Scientist: The target is a bacterial HMA domain-containing protein, with this sequence: MDIPTLRVRGMHCAACVALITMELDDAGLLAEVSSVALAGNNEGILTLKSDDAAARDRVQAVINALDGYTVHT

The starting design is a 90-residue minibinder: SSLRLTRETFIEYLKDFRESAKEMLEEDPESEEYREMYEKFEEHVEVMESGEDGREEIEEFLEEYKDSKDPEFNNEISQFKRLFERYYKR

Computed backbone of the complex, before any changes:
Amino acid sequence: MDIPTLRVRGMHCAACVALITMELDDAGLLAEVSSVALAGNNEGILTLKSDDAAARDRVQAVINALDGYTVHT
Amino acid sequence: SSLRLTRETFIEYLKDFRESAKEMLEEDPESEEYREMYEKFEEHVEVMESGEDGREEIEEFLEEYKDSKDPEFNNEISQFKRLFERYYKR
Repeated sequence: MDIPTLRVRGMHCAACVALITMELDDAGLLAEVSSVALAGNNEGILTLKSDDAAARDRVQAVINALDGYTVHT
Repeated sequence: SSLRLTRETFIEYLKDFRESAKEMLEEDPESEEYREMYEKFEEHVEVMESGEDGREEIEEFLEEYKDSKDPEFNNEISQFKRLFERYYKR
């Protein structure tokens, strides 16, 4: 069973990790997230705690609403 | 939740943005916008390490470049504005 991950374009530094984390916390979604980490090449990887598609969709929507960051597969 | 940034943490993250701007400028040395962004972030780090606030000067910079058409510049500025707002606009 694969735990879903989201690839986030725009994450280039620790400040980006903190900003994404804070925005998810503001939206009440931080409990759905296992980790947020830099992946290099202006990308980060967000790991979800479960394969709940609704949780993934909400997290993706919050990140995509942030100017400067985009979730892609 | 409105997690607050301390002055020290804001400075640490500002240095991250300074280094990102430096890399962008190194890849496009002719960009006036990347140069201005790098120099502004470097200046602001120095202002804040000296104990000053510097909010007004950063707001002037953000206003000056609000209509840029460069997508990479605009993405970086948008990310920085979120950091700025979490520290200065409590």

Colleague: All the structures and binding outcomes we discuss are computed predictions, not measurements.

Scientist: The first step is L3F. The binder's L3 sits in a loop and rests against the target's M22. What is the verdict: tighter, looser or the same binding?

Colleague: About the same, by prediction. Phenylalanine also lies against M22, which suggests that either hydrophobic side chain can cover this methionine. The starting design remains the reference, the best so far, on which each change is made.

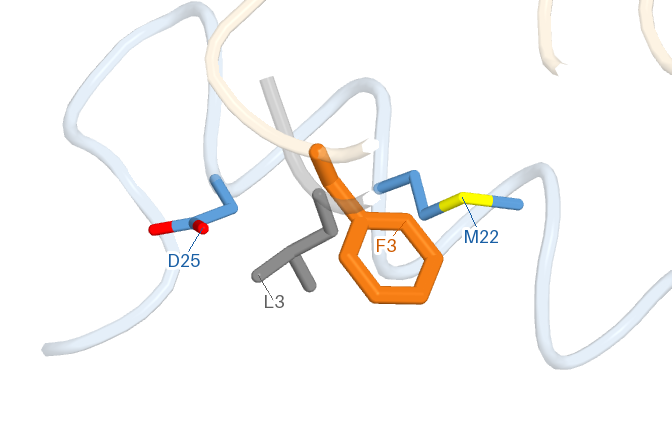
L3F near target M22 and D25, with the old side chain gray, the new one orange and target residues blue. The close-ups each come from a single predicted structure, whose polar contacts are dashed; the text follows the consensus of the predictions, so the two can differ.

Scientist: S20, in the binder's helix 1, only grazes the target's H12. What happens to affinity with S20L?

Colleague: Predicted affinity falls, so serine stays. Leucine makes fuller contact with H12, but that added contact brings no benefit, and it doesn't explain the loss.

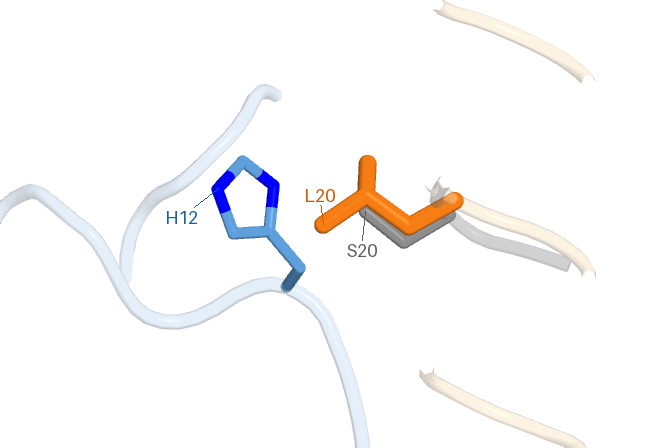
S20L shown with target H12.

Scientist: In helix 4, the binder's L83 sits against the target's L19. What would you expect from L83N?

Colleague: Expect much weaker binding, most likely. The variant has no reliable placement on the target. Two leucines make a natural hydrophobic pair, and asparagine probably puts a polar amide where it lacks hydrogen-bond partners. L83 is kept.

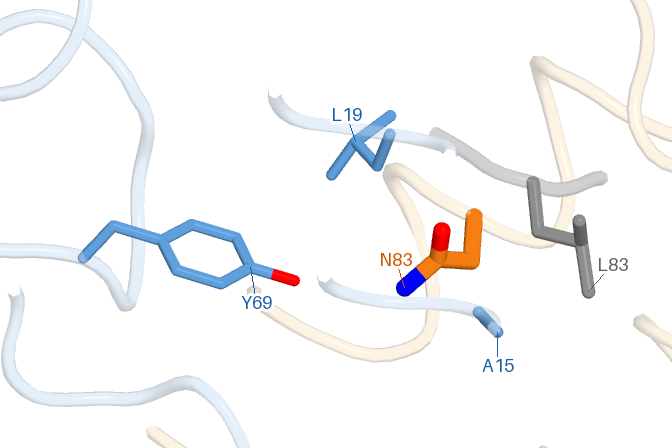
L83N with target A15, L19 and Y69.

Scientist: The binder's D16, in helix 1, touches target C13 and hydrogen-bonds to the backbone of target A15. Would D16Y bind better or worse than the reference?

Colleague: Far worse in the prediction, with no dependable bound arrangement. A15 lies near the start of a target helix, where exposed backbone NH groups suit a small, negatively charged acceptor. Tyrosine probably loses that fit and crowds the site, so aspartate stays.

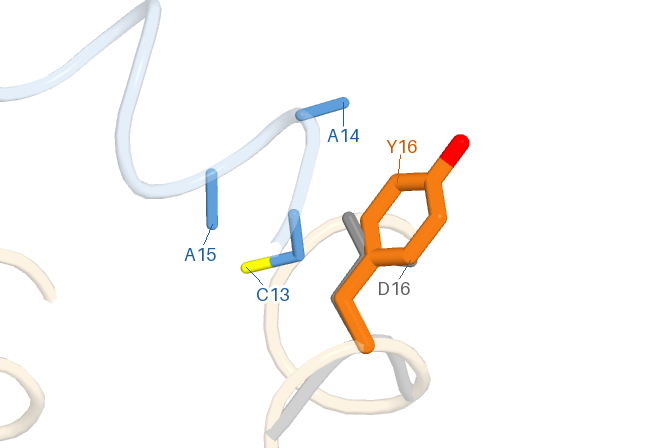
D16Y laid onto the earlier design's pose, with target C13, A14 and A15.

Scientist: N75, in the binder's helix 4, lies against the target's loop residue G68. Is N75Q tighter, looser or the same?

Colleague: Much the same, as modelled. The longer glutamine keeps the G68 contact and reaches target N42 with a hydrogen bond. That bond may merely replace one with water, for little net gain. The change is not carried forward.

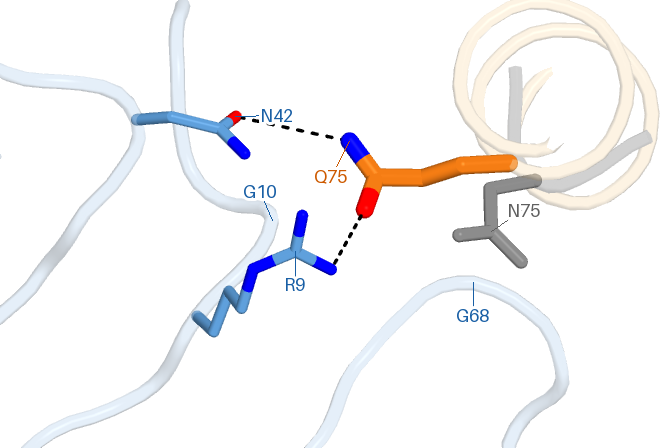
N75Q with target R9, G10, N42 and G68.

Scientist: The binder's F17, in helix 1, presses on target A15. How does affinity respond to F17L?

Colleague: Computed affinity falls sharply, and it becomes uncertain how the binder sits. Leucine is still hydrophobic, so the size and flat shape of the ring probably matter, either for covering the small alanine or for supporting the binder's own packing. F17 remains.

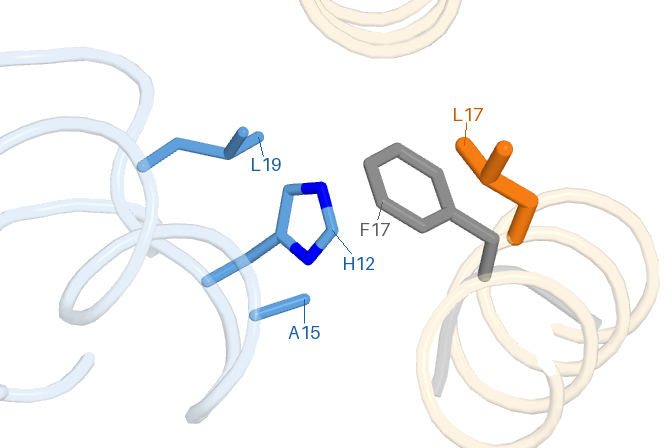
F17L laid onto the earlier design's pose, with target H12, A15 and L19.

Scientist: Q79, in the binder's helix 4, hydrogen-bonds to the target's H12 and to its backbone at G10 and G68, while nestling against G68 and Y69. What should I expect from Q79M?

Colleague: Expect far weaker binding, probably. Methionine touches target C16 and Y69, but the hydrogen bonds are gone. It has roughly glutamine's length without the amide, which can both donate and accept, so these target loops seem to need a polar partner. Glutamine stays.

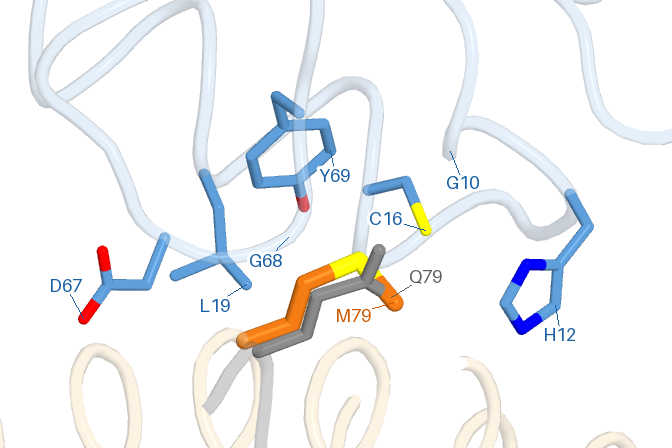
Q79M with target G10, H12, C16, L19, D67, G68 and Y69.

Scientist: Take that same glutamine, with its bonds to the target loops. Would Q79I do better or worse than the reference?

Colleague: Much worse, the prediction says, and no trustworthy pose emerges. Isoleucine branches close to the backbone and, like methionine, lacks the amide. Both results point to the lost hydrogen bonds as the likely cause, and Q79 is retained.

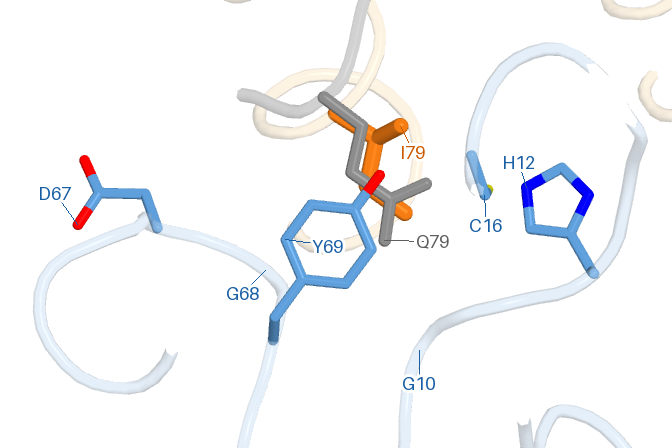
Q79I with target G10, H12, C16, D67, G68 and Y69.

Scientist: The binder's Y13, in helix 1, covers the target's A14, A15 and A18. What is your verdict on Y13R?

Colleague: Far looser, as computed, with no clear way of docking. Those alanines form a low, nonpolar patch that suits a broad ring. A flexible, charged arginine is probably a poor cover for it, so tyrosine is kept.

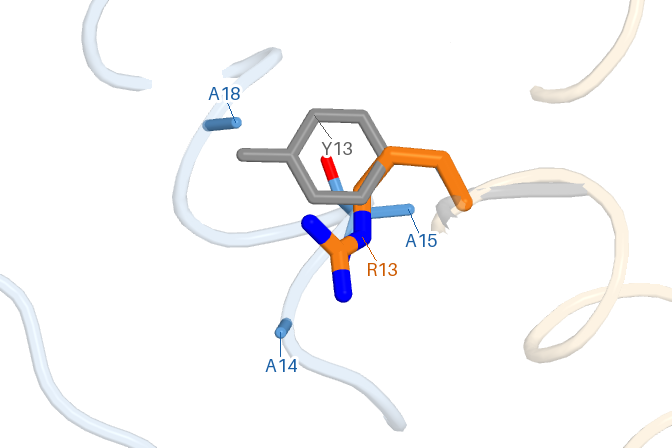
Y13R laid onto the earlier design's pose, with target A14, A15 and A18.

Scientist: R86, in the binder's helix 4, leans on target M22 and forms salt bridges with target E23 and D26. What happens to affinity when R86H is introduced?

Colleague: Predicted affinity rises, and this variant becomes the reference. Histidine keeps the M22 contact and hydrogen-bonds to E23, giving up arginine's salt bridges. Elsewhere, the backbone of binder L3 gains a hydrogen bond to target D25. The compact ring may let that loop settle against the target helix, and exposed salt bridges are often worth less than they appear because water competes for the charges.

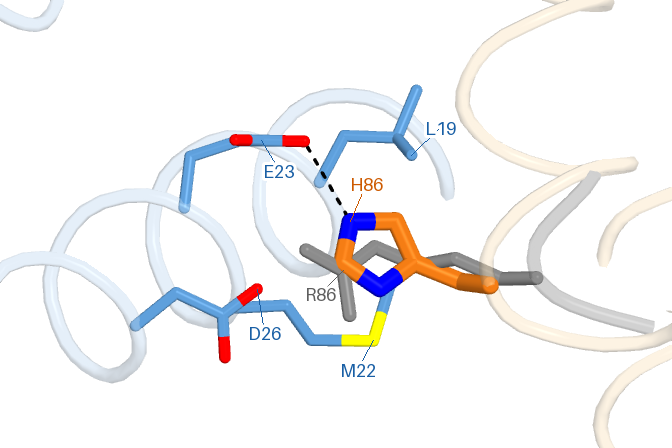
R86H with target L19, M22, E23 and D26.

Scientist: With H86 in place, return to the binder's Y13, over target A14, A15 and A18. What would you expect if Y13L were applied?

Colleague: Expect a large drop in binding. Leucine reaches A15 and A18 but misses A14, and a new hydrogen bond from binder S20 to target H12 doesn't compensate. Together with the arginine result, this suggests that the patch needs the breadth of a ring. Y13 stays.

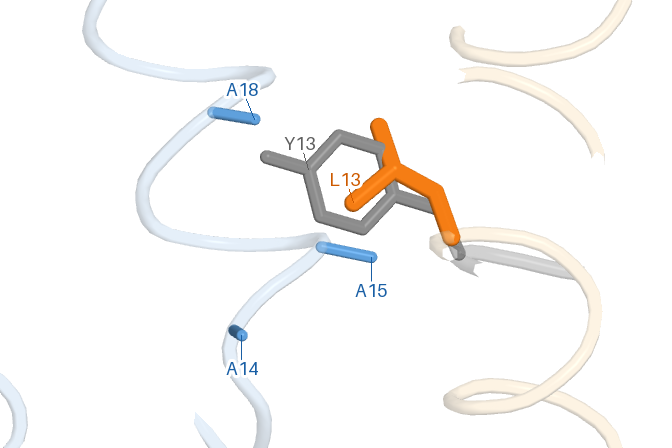
Y13L with target A14, A15 and A18.

Scientist: F61, in the binder's helix 3, makes no lasting contact with the target. Would F61L bind better or worse?

Colleague: Far worse than the reference, by prediction. Leucine doesn't engage the target either, yet the interface shifts. Binder L83 loses its contact with target L19, and binder Q79 stops resting on target G68 while gaining a hydrogen bond to Y69. F61 probably braces helix 4 from within the fold, and it is kept.

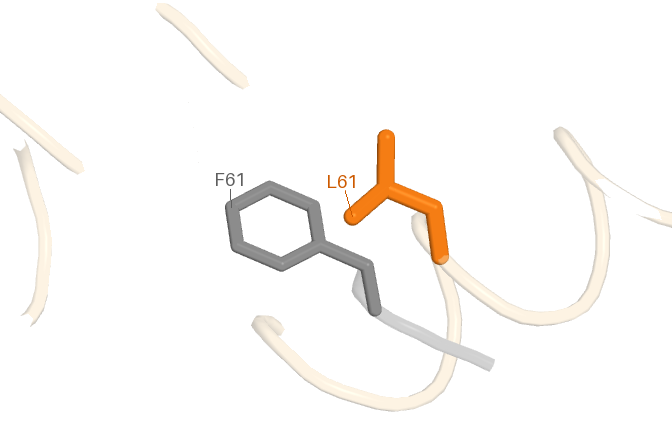
F61L, with no target residue close enough to be drawn.

Scientist: Back to the binder's S20, which just brushes target H12. Is S20I tighter, looser or the same?

Colleague: About the same in the prediction, so serine remains. Isoleucine sits against H12, while the backbone bond from binder L3 to target D25 is lost. Neither leucine nor isoleucine helps here, so extra bulk against H12 seems to offer little. The contacts don't explain why only leucine hurts, and the two are compared with different references.

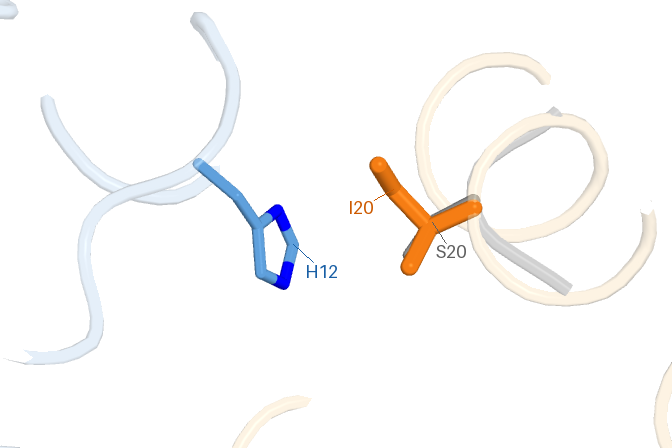
S20I shown with target H12.

Scientist: E52 lies in a binder loop and has no consistent partner on the target. What does E52K do to affinity?

Colleague: Modelled affinity holds about steady. Lysine finds no target partner either, so the reversed charge is probably too remote to matter. The reference keeps glutamate.

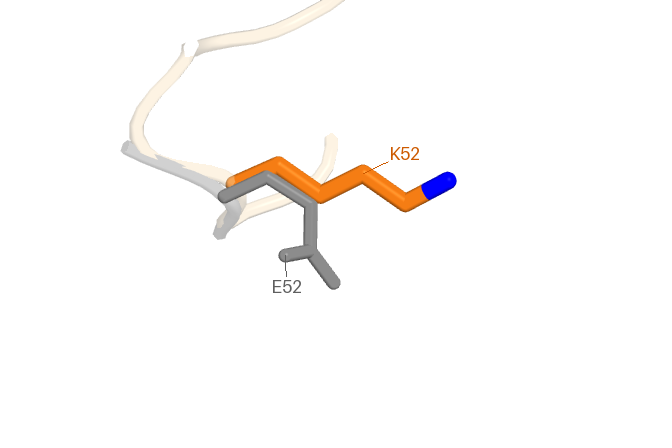
E52K, with no target residue near enough to show.

Scientist: P71, in the binder's helix 4, also lacks any persistent contact with the target. What would you expect from P71E?

Colleague: Expect stronger binding, probably. P71E joins R86H in the new reference. Glutamate makes no regular target contact either, so the contacts don't account for the gain. One possibility is that it steadies the early part of helix 4, since a negative charge often suits a helix's amino end.

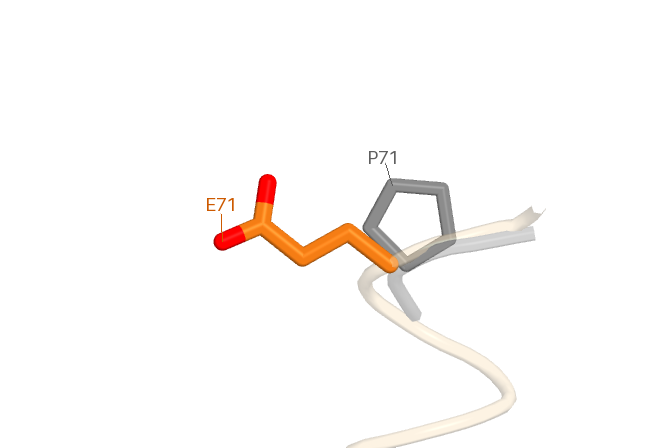
P71E, with no target residue within drawing range.

Scientist: The binder's L25, in helix 1, doesn't touch the target in any sustained way. Would L25V be better or worse than the reference?

Colleague: Neither, as predicted binding is about the same. Valine likewise stays out of the interface, and the fold apparently tolerates the smaller side chain. Leucine is retained.

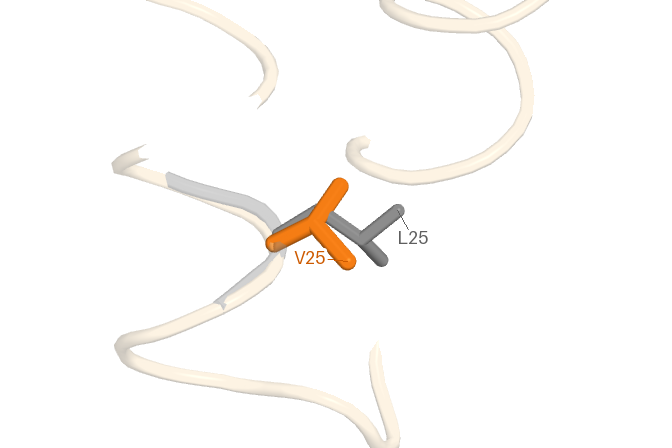
L25V, with no target residue close enough to appear.

Scientist: Which design comes out best overall?

Colleague: R86H/P71E, which is predicted to bind far better than the starting design: SSLRLTRETFIEYLKDFRESAKEMLEEDPESEEYREMYEKFEEHVEVMESGEDGREEIEEFLEEYKDSKDEEFNNEISQFKRLFEHYYKR

Its interface is modelled with confidence. Binder L3 now lies against target T21, M22 and D25, and target D26 forms a salt bridge with binder R90.

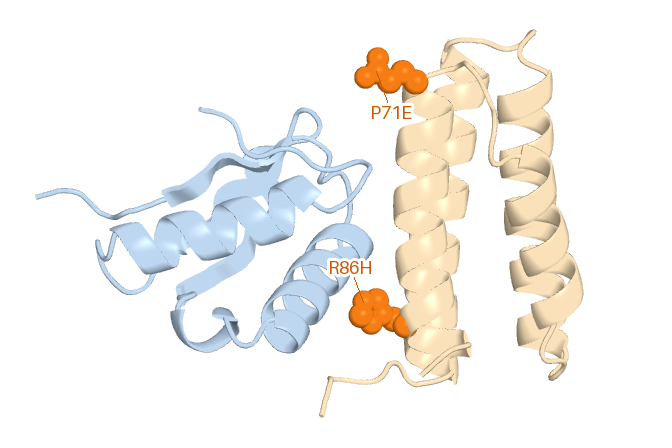
The whole final complex, with the target pale blue, the binder pale orange and the R86H/P71E side chains as orange spheres.

Scientist: So what does this target want from a binder?

Colleague: On binder helix 1, the predictions favor aromatic rings at 13 and 17 over the target's alanine patch, and aspartate at 16 to meet the backbone of target A15. On helix 4, they favor glutamine at 79 to hydrogen-bond with the target loops, and leucine at 83 against target L19. Histidine is preferred to arginine at 86, beside target M22 and E23, and either leucine or phenylalanine at 3 can cover M22. Binder E76 bonds to target H12 and binder R82 pairs with target E23, though no change tests them.

Away from the interface, the predictions favor phenylalanine at binder position 61 and glutamate at 71. They argue against trading the rings at 13, 17 or 61 for leucine, putting charged or polar residues at 13 or 83, adding bulk at 16 or leucine at 20, and making 79 hydrophobic. An added contact alone is no assurance of better predicted binding.